Changes to a minibinder against a UspA domain-containing protein

The surface examined here belongs to a UspA domain-containing protein from Eubacteriales and is formed by a helix, a β-strand and their adjoining loops. It mixes hydrophobic side chains with polar and charged ones. The binder was a 78-residue miniprotein, and each design changed the parent, meaning the best design up to that point. All structures and effects on binding were predicted by computer, and none was measured.

Target sequence: MSKNNKAPCVMVCVTPQQSCRRLIEAGARIAKEENLPLAVISVFKEKNGFNANEGGALENLFECAKKVDANMNIYFNDSPALVVAVSAKKNNASTLVTGFPAEGSSGFIARIHEILPELPITMVDNESSEYKIIPVDKQELDKAKNLNTSSVH

Starting binder sequence: GPVVVGPDDYIFVILRKEDGIYSVRASVIDDDDNPRPLELNLEARTLSDVMEELLRKLRKYGAPLVVELAHPESEESR

Backbone model:
């Protein structure tokens, strides 16, 4: 019914971390500024199992999402970057808000940028400062040219 | 026999809490977003217990799992 027009949203990716309130609140502020709905997604790895720590983290996420009137979807998958990228595309995310769990070029952010190179990403630190990620395709192209011995140099 | 989960299917679970009891309802969702019910009768007083049992029972299907947290009392009005 609404598949022919995917309304944009601001998407927040949270993990069971202390900073989830700050991430969801930052996402809510950005969504309000852009006049877009807010979606919250969290990916739990199947391999880690589910214990009292994950349960408490999930209840906290639920409370944070309710406080800002956001829908929350929880995924259980051992490929979190892929799940986040697929969900962002399916929901037509205009931006992704996440914390500083990002790792190097082979990590979470790099994989999302490989799949959705034009998706803006805003990182939020524990002090609620916001940092925007330069599109990976431009910087990755420059790095690939430097590593490609036949076509770069 | 048991419900067959295809290679492009995923499992969608709605988790509710009523009167201090967590409960679930599950479906298998195909490529066209058509649901088929999956029998899964789980209840527990803690989120940890219901989620641990849920994950244990659903591992045999090898399909991606999505859990949606329903609003505590939202289903009463809809």
């Amino acid at each position: 019914m609404s598949k022919n027009n995917k309304a944009p949203c601001v998407m927040v990716c949270v993990t069971p971390q202390q900073s989830c309130r700050r991430l969801i609140e930052a996402g809510a502020r950005i969504a309000k500024e852009e006049n877009l709905p807010l979606a919250v997604i969290s990916v739990f790895k199947e391999k880690n199992g589910f214990n009292a720590n994950e349960g408490g983290a999930l209840e906290n996420l639920f409370e944070c999402a309710k406080k800002v009137d956001a829908n929350m979807n929880i995924y259980f998958n051992d490929s979190p970057a892929l799940v986040v990228a697929v969900s962002a595309k399916k929901n037509n995310a205009s931006t992704l808000v996440t914390g500083f769990p990002a790792e190097g070029s082979s990590g979470f952010i790099a994989r999302i940028h490989e799949i959705l190179p034009e998706l803006p990403i805003t990182m939020v630190d524990n002090e609620s400062s916001e940092y925007k990620i330069i599109p990976v395709d431009k910087q990755e192209l420059d790095k690939a040219k430097n590593l490609n011995t036949s076509s770069v140099h | 026999g048991p419900v067959v989960v295809g290679p492009d299917d995923y499992i969608f679970v709605i988790l509710r809490k009523e009167d201090g009891i967590y409960s679930v309802r599950a479906s298998v969702i195909d490529d066209d977003d058509n649901p088929r019910p999956l029998e899964l009768n789980l209840e527990a007083r803690t989120l940890s217990d219901v989620m641990e049992e849920l994950l244990r029972k659903l591992r045999k299907y090898g399909a991606p799992l999505v859990v949606e947290l329903a609003h505590p009392e939202s289903e009463e009005s809809r």

Design 1. Leu69, on a binder strand, was changed to Trp. The starting design had no reliable placement on the target, so the leucine had no known partners. The change was predicted to be deleterious. The binder's position remained uncertain, leaving no contacts to explain the result.

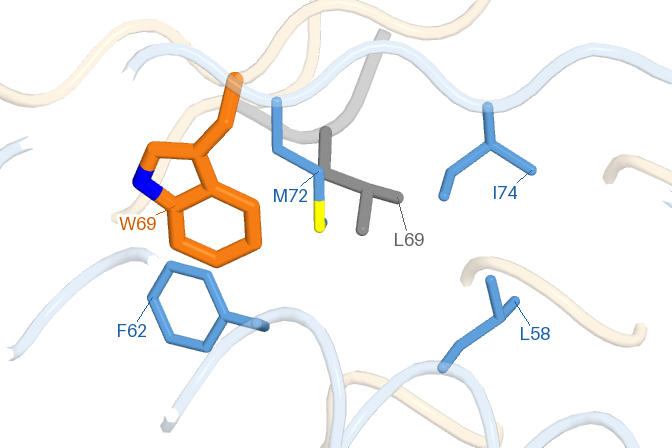
Leu69 to Trp near target Leu58, Phe62, Met72 and Ile74, with the old side chain in gray, the new one in orange and target residues in blue. In every panel, a dashed line is a polar contact in that particular model; the text follows the consensus of the predictions, so the two can differ.

Design 2. Leu47, in the binder's helix, was changed to Trp, again with no dependable contacts for the old residue. This design ranked worse than the start and still could not be placed with confidence. The bulky ring may have fitted poorly, but that is conjecture.

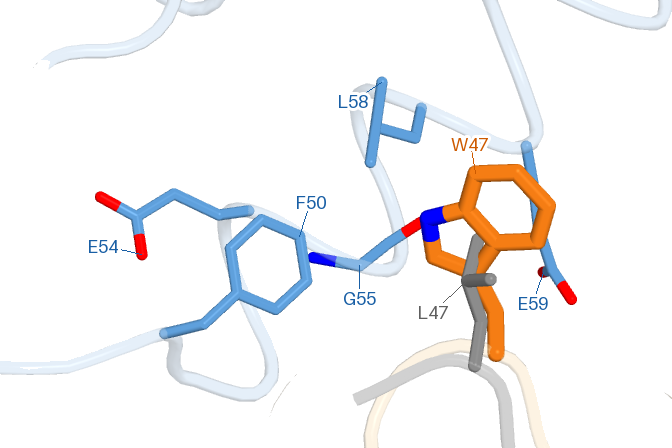
Leu47 to Trp, with target Phe50, Glu54, Gly55, Leu58 and Glu59.

Design 3. Two strand positions changed together, Lys17 to Glu and Glu68 to Arg, neither with established contacts beforehand. The pair ranked better and became the parent. The binder now had a credible pose, in which Glu17 lay against target Phe62 and formed a salt bridge with target Lys66. Arg68 rested on target Asn71 and hydrogen-bonded to target Asn73. Both charge reversals made chemical sense, since one put an acid beside a lysine and the other put a long hydrogen-bond donor beside asparagines. Their shares of the gain could not be separated.

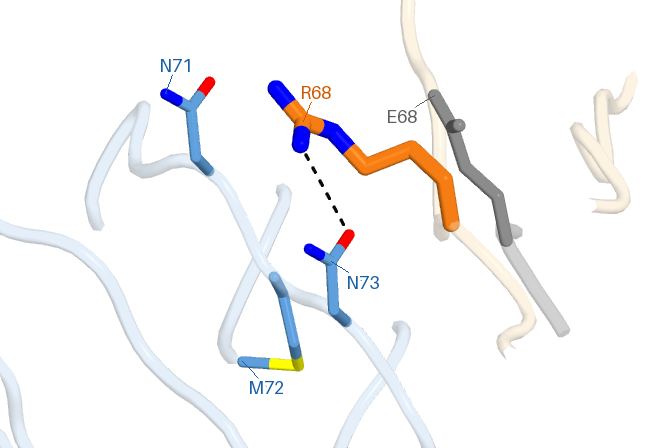
Glu68 to Arg, with target Asn71, Met72 and Asn73.

Design 4. Binder Arg68, which touched target Asn71 and hydrogen-bonded to target Asn73, was changed to Tyr. The result ranked far worse, and the pose became uncertain again. A rigid aromatic ring probably could not reproduce the arginine's flexible reach and polar contacts along the target strand.

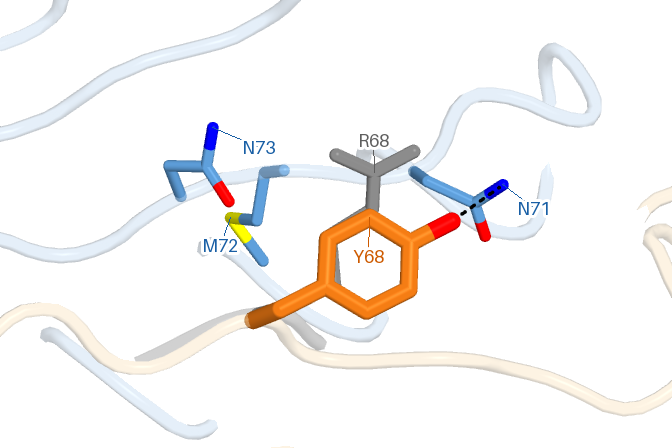
Arg68 to Tyr, with target Asn71, Met72 and Asn73.

Design 5. Leu65 to Arg replaced a binder strand residue that sat against target Phe76. It was predicted to be deleterious. No reliable complex emerged, perhaps because a charged group was a poor substitute for leucine beside the aromatic ring.

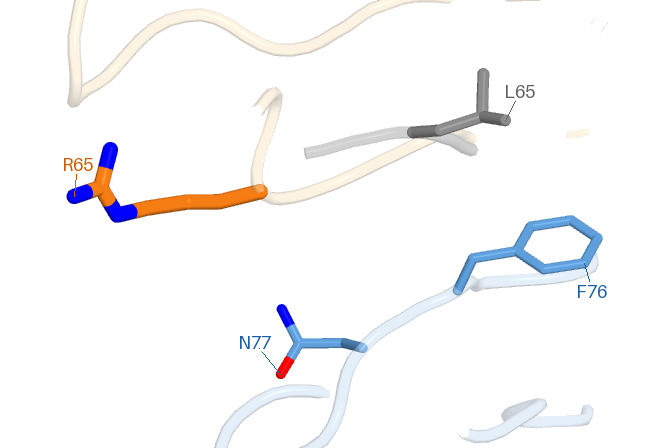
Leu65 to Arg, laid onto the parent's pose, with target Phe76 and Asn77.

Design 6. Ser48 in the binder's helix, which only grazed target Phe50, Gly55 and Glu59, was changed to Trp. The design ranked worse. The tryptophan did settle against target Phe50, Asn51 and Gly55, while binder Leu69 lost touch with target Leu58. The large ring may have shifted how the binder sat, so that more local contact did not yield a better interface.

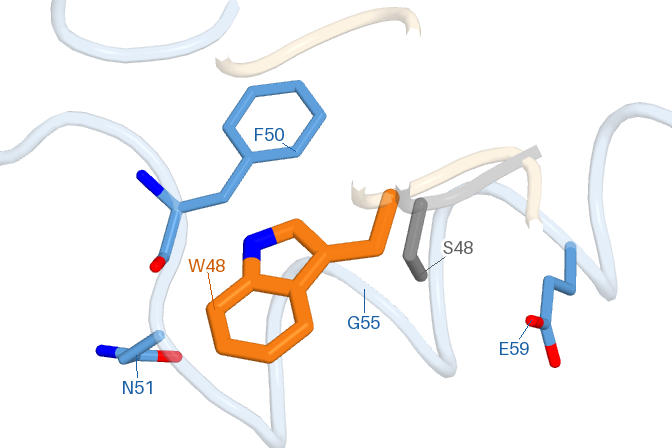
Ser48 to Trp, with target Phe50, Asn51, Gly55 and Glu59.

Design 7. Binder Glu17, which lay against target Phe62 and paired with target Lys66, was changed to Phe. This proved strongly deleterious in the prediction, and the binder no longer had a dependable placement. An aromatic partner for target Phe62 apparently could not make up for losing the acid near the lysine.

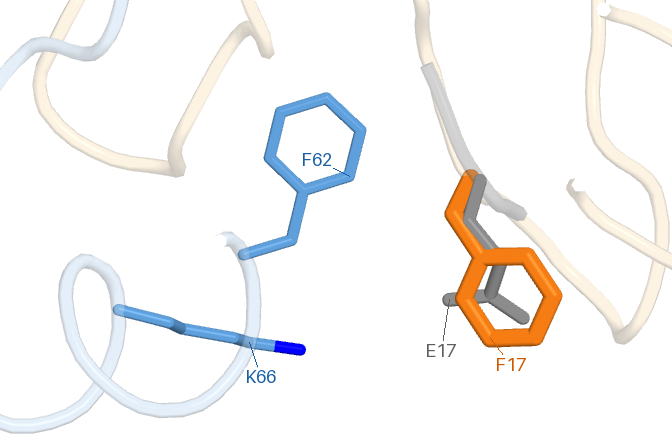
Glu17 to Phe, with target Phe62 and Lys66.

Design 8. Glu52, a binder helix residue in contact with target Phe50, was changed to Asn. The design ranked better and took over as parent. Asn52 nestled against both Gly49 and Phe50 in the target loop and hydrogen-bonded to the backbone of the latter. Elsewhere, binder His71 gained a hydrogen bond to target Asp69, and binder Leu69 moved off target Leu58. The short, neutral amide probably suited the loop because it can donate a hydrogen bond as well as accept one, whereas a carboxylate only accepts.

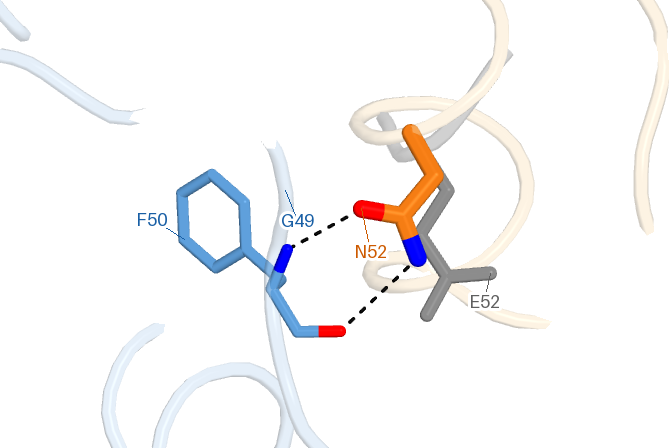
Glu52 to Asn, with target Gly49 and Phe50.

Design 9. Arg59 to Glu was combined with Val66 to Asp. The arginine, in the binder's helix, had just brushed target Asn48, and the valine lay across Asn73 and Tyr75 on the target strand. Together they ranked far worse, and the pose was lost. Aspartate favors strands less than valine does and offers little nonpolar surface to a tyrosine, which made it a plausible cause. Neither change was tested alone, however.

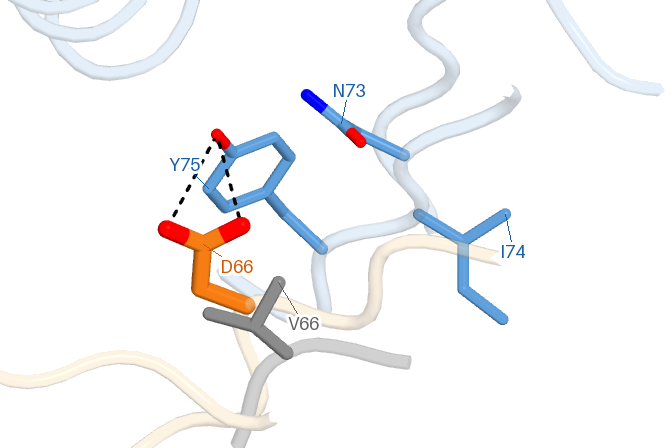
Val66 to Asp, with target Asn73, Ile74 and Tyr75.

Design 10. Asp33 to Val was paired with Arg59 to Gln. The aspartate, on a binder strand, had formed a salt bridge with target Lys90, while the arginine had only skimmed target Asn48. The combination was predicted to be deleterious. Val33 found no consistent partner, and Gln59 kept the same faint contact. The missing salt bridge was the more obvious explanation, though the paired changes left it unproven.

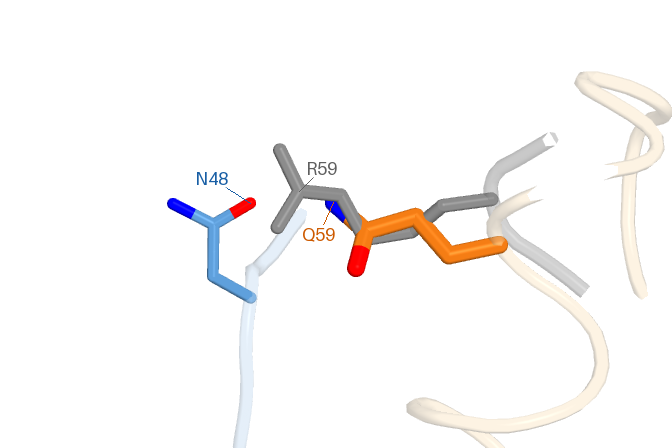
Arg59 to Gln, with target Asn48.

Design 11. The changes were Arg68 to Thr and Glu73 to Tyr. Binder Arg68 had engaged target Asn71 and Asn73, and Glu73, in a binder loop, had sat near the similarly charged target Asp69. This design ranked far worse. Thr68 still hydrogen-bonded to target Asn73 but no longer lay against target Asn71, and Tyr73 made no lasting contact. Any relief from charge repulsion was evidently insufficient. The arginine's length may have mattered, although the loop change could also have contributed.

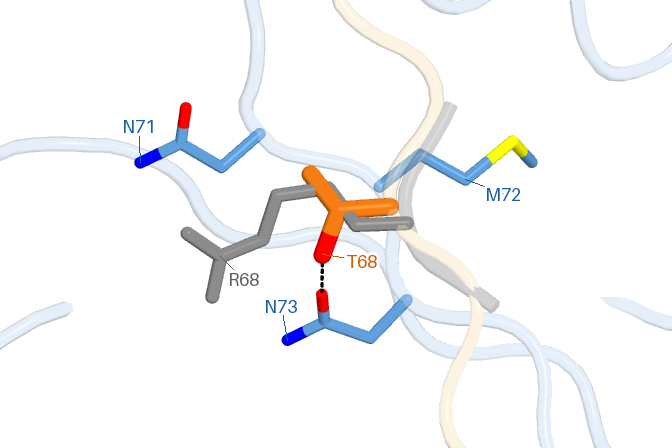
Arg68 to Thr, with target Asn71, Met72 and Asn73.

Design 12. Binder Leu47, which by now rested on Leu58, Glu59 and Phe62 of the target helix, was changed to Met. The change was predicted to be beneficial and was carried forward. Met47 lay along target Gly55, Leu58 and Glu59, with a hydrogen bond from its backbone to the glutamate. Binder Tyr22 also reached target Glu59, binder Ser48 met target Phe50, and binder Leu69 returned to target Leu58. A slender, flexible side chain probably let the helices settle together better than branched leucine did, which would also fit the poor showing of tryptophan here.

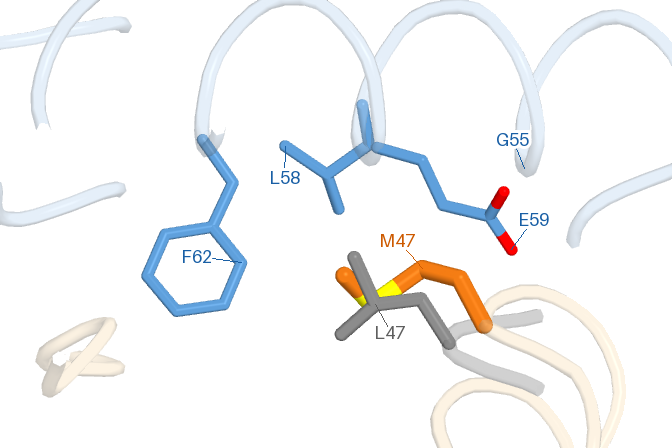
Leu47 to Met, with target Gly55, Leu58, Glu59 and Phe62.

Design 13. Leu55 in the binder's helix, which touched target Phe50 and Phe76, was changed to Arg. The prediction was neutral, so the parent stayed. Arg55 kept only the contact with target Phe76, while binder Met47 reached target Phe62 and binder Ser74 hydrogen-bonded to target Asn71. The arginine's hydrocarbon stem may have stood in partly for leucine, with the new contacts offsetting the rest.

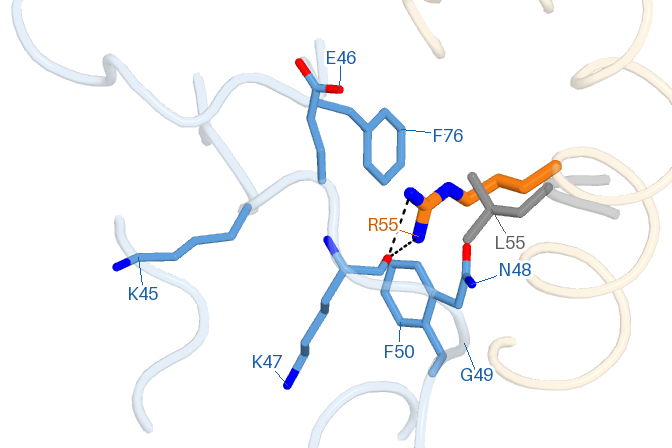
Leu55 to Arg, with target Lys45, Glu46, Lys47, Asn48, Gly49, Phe50 and Phe76.

Design 14. Val67 to Ile altered a binder strand residue that leaned on target Ile74 and paired with it through backbone hydrogen bonding. The design ranked about level with the parent and was not kept. Ile67 preserved the backbone pairing, but its side chain met target Phe76, with which binder Leu65 lost contact. The salt bridge from binder Glu17 to target Lys66, which came and went between models, reappeared. The extra carbon seemed to redistribute the packing without improving it.

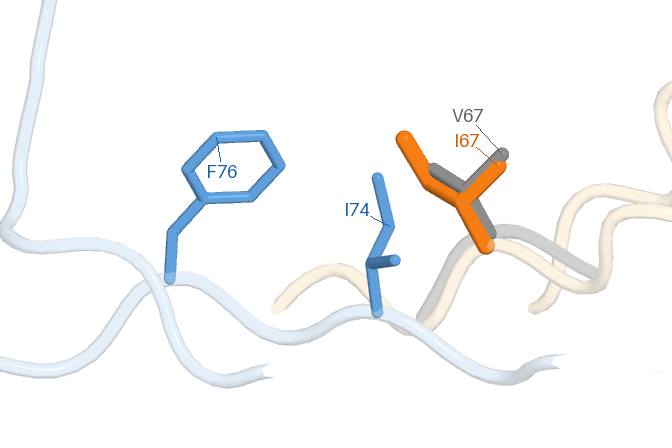
Val67 to Ile, with target Ile74 and Phe76.

Design 15. Binder Val67, with its backbone and side-chain contacts to target Ile74, was next changed to Ala. That ranked far worse. The backbone pairing survived, but the side-chain contact did not. Binder Leu55, Arg68 and Leu69 also lost their packing against target Phe76, Asn73 and Leu58, respectively, although binder Glu17 gained contact with target Phe62. Since isoleucine was tolerated, the position probably needed a branched hydrophobic side chain to fill the space and support the strand.

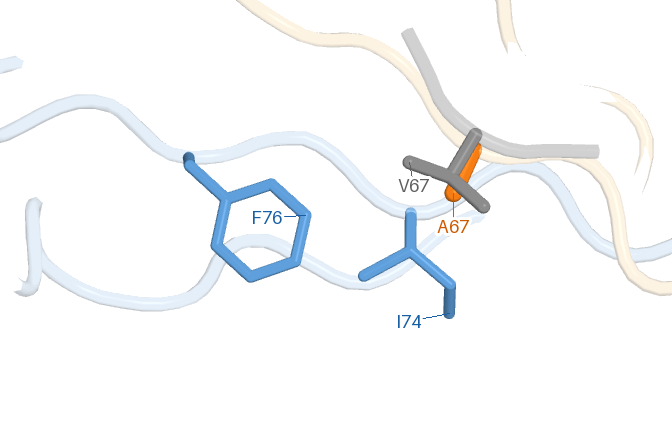
Val67 to Ala, with target Ile74 and Phe76.

Design 16. Binder Arg59, which in this parent hydrogen-bonded to target Asn48, was changed to Ser. The effect was predicted to be neutral, and the parent was retained. Ser59 had no steady partner, while binder Glu17 again paired with target Lys66. The hydrogen bond to the loop was probably dispensable, which lent some support to blaming the other changes in designs 9 and 10.

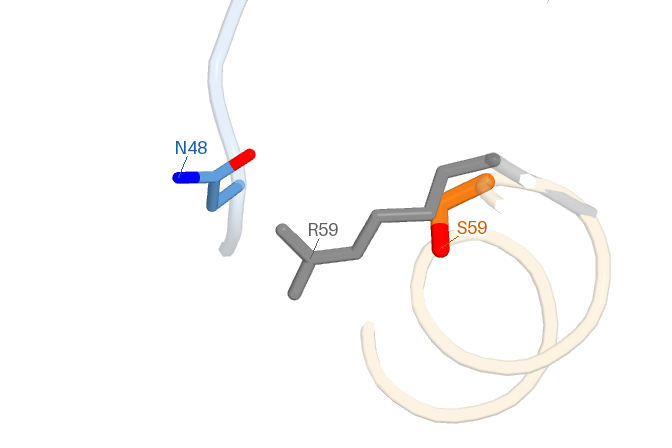
Arg59 to Ser, with target Asn48.

Design 12 was the best overall. It carried Lys17 to Glu, Leu47 to Met, Glu52 to Asn and Glu68 to Arg, ranked far better than the start and had a confidently predicted interface.

Final binder sequence: GPVVVGPDDYIFVILREEDGIYSVRASVIDDDDNPRPLELNLEARTMSDVMNELLRKLRKYGAPLVVRLAHPESEESR

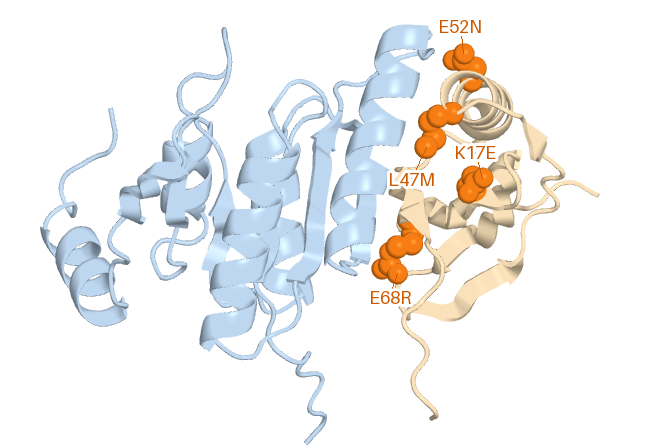
The whole final complex, with the target in pale blue, the binder in pale orange and side chains that differ from the start as orange spheres.

On this target, the predictions favored a binder strand paired with the target strand and a binder helix covering the neighboring hydrophobic surface. Binder Val67 and Leu69 made the backbone pairing with target Ile74 and Met72, and Leu69 also reached target Leu58 and Phe62. Position 67 was best served by valine or isoleucine, and binder Leu65 and Val66 supplied nonpolar contact with target Phe76 and Tyr75, respectively. In the binder's helix, the predictions favored flexible methionine at 47 against the target helix and a short amide at 52 against the backbone of target Phe50. Binder Met51, never varied, touched target Phe50, Leu58 and Phe76.

Around these contacts, the preferred side chains were arginine at binder position 68, beside the asparagines of the target strand, and glutamate at 17, although its salt bridge was absent from the final model. Binder position 55 tolerated arginine and 59 tolerated serine, neither with a gain. The predictions argued against tryptophan at 47, 48 or 69, phenylalanine at 17, tyrosine at 68, arginine at 65 and alanine at 67. Aspartate at 66, valine at 33 and threonine at 68 were also suspect, but were seen only alongside other changes.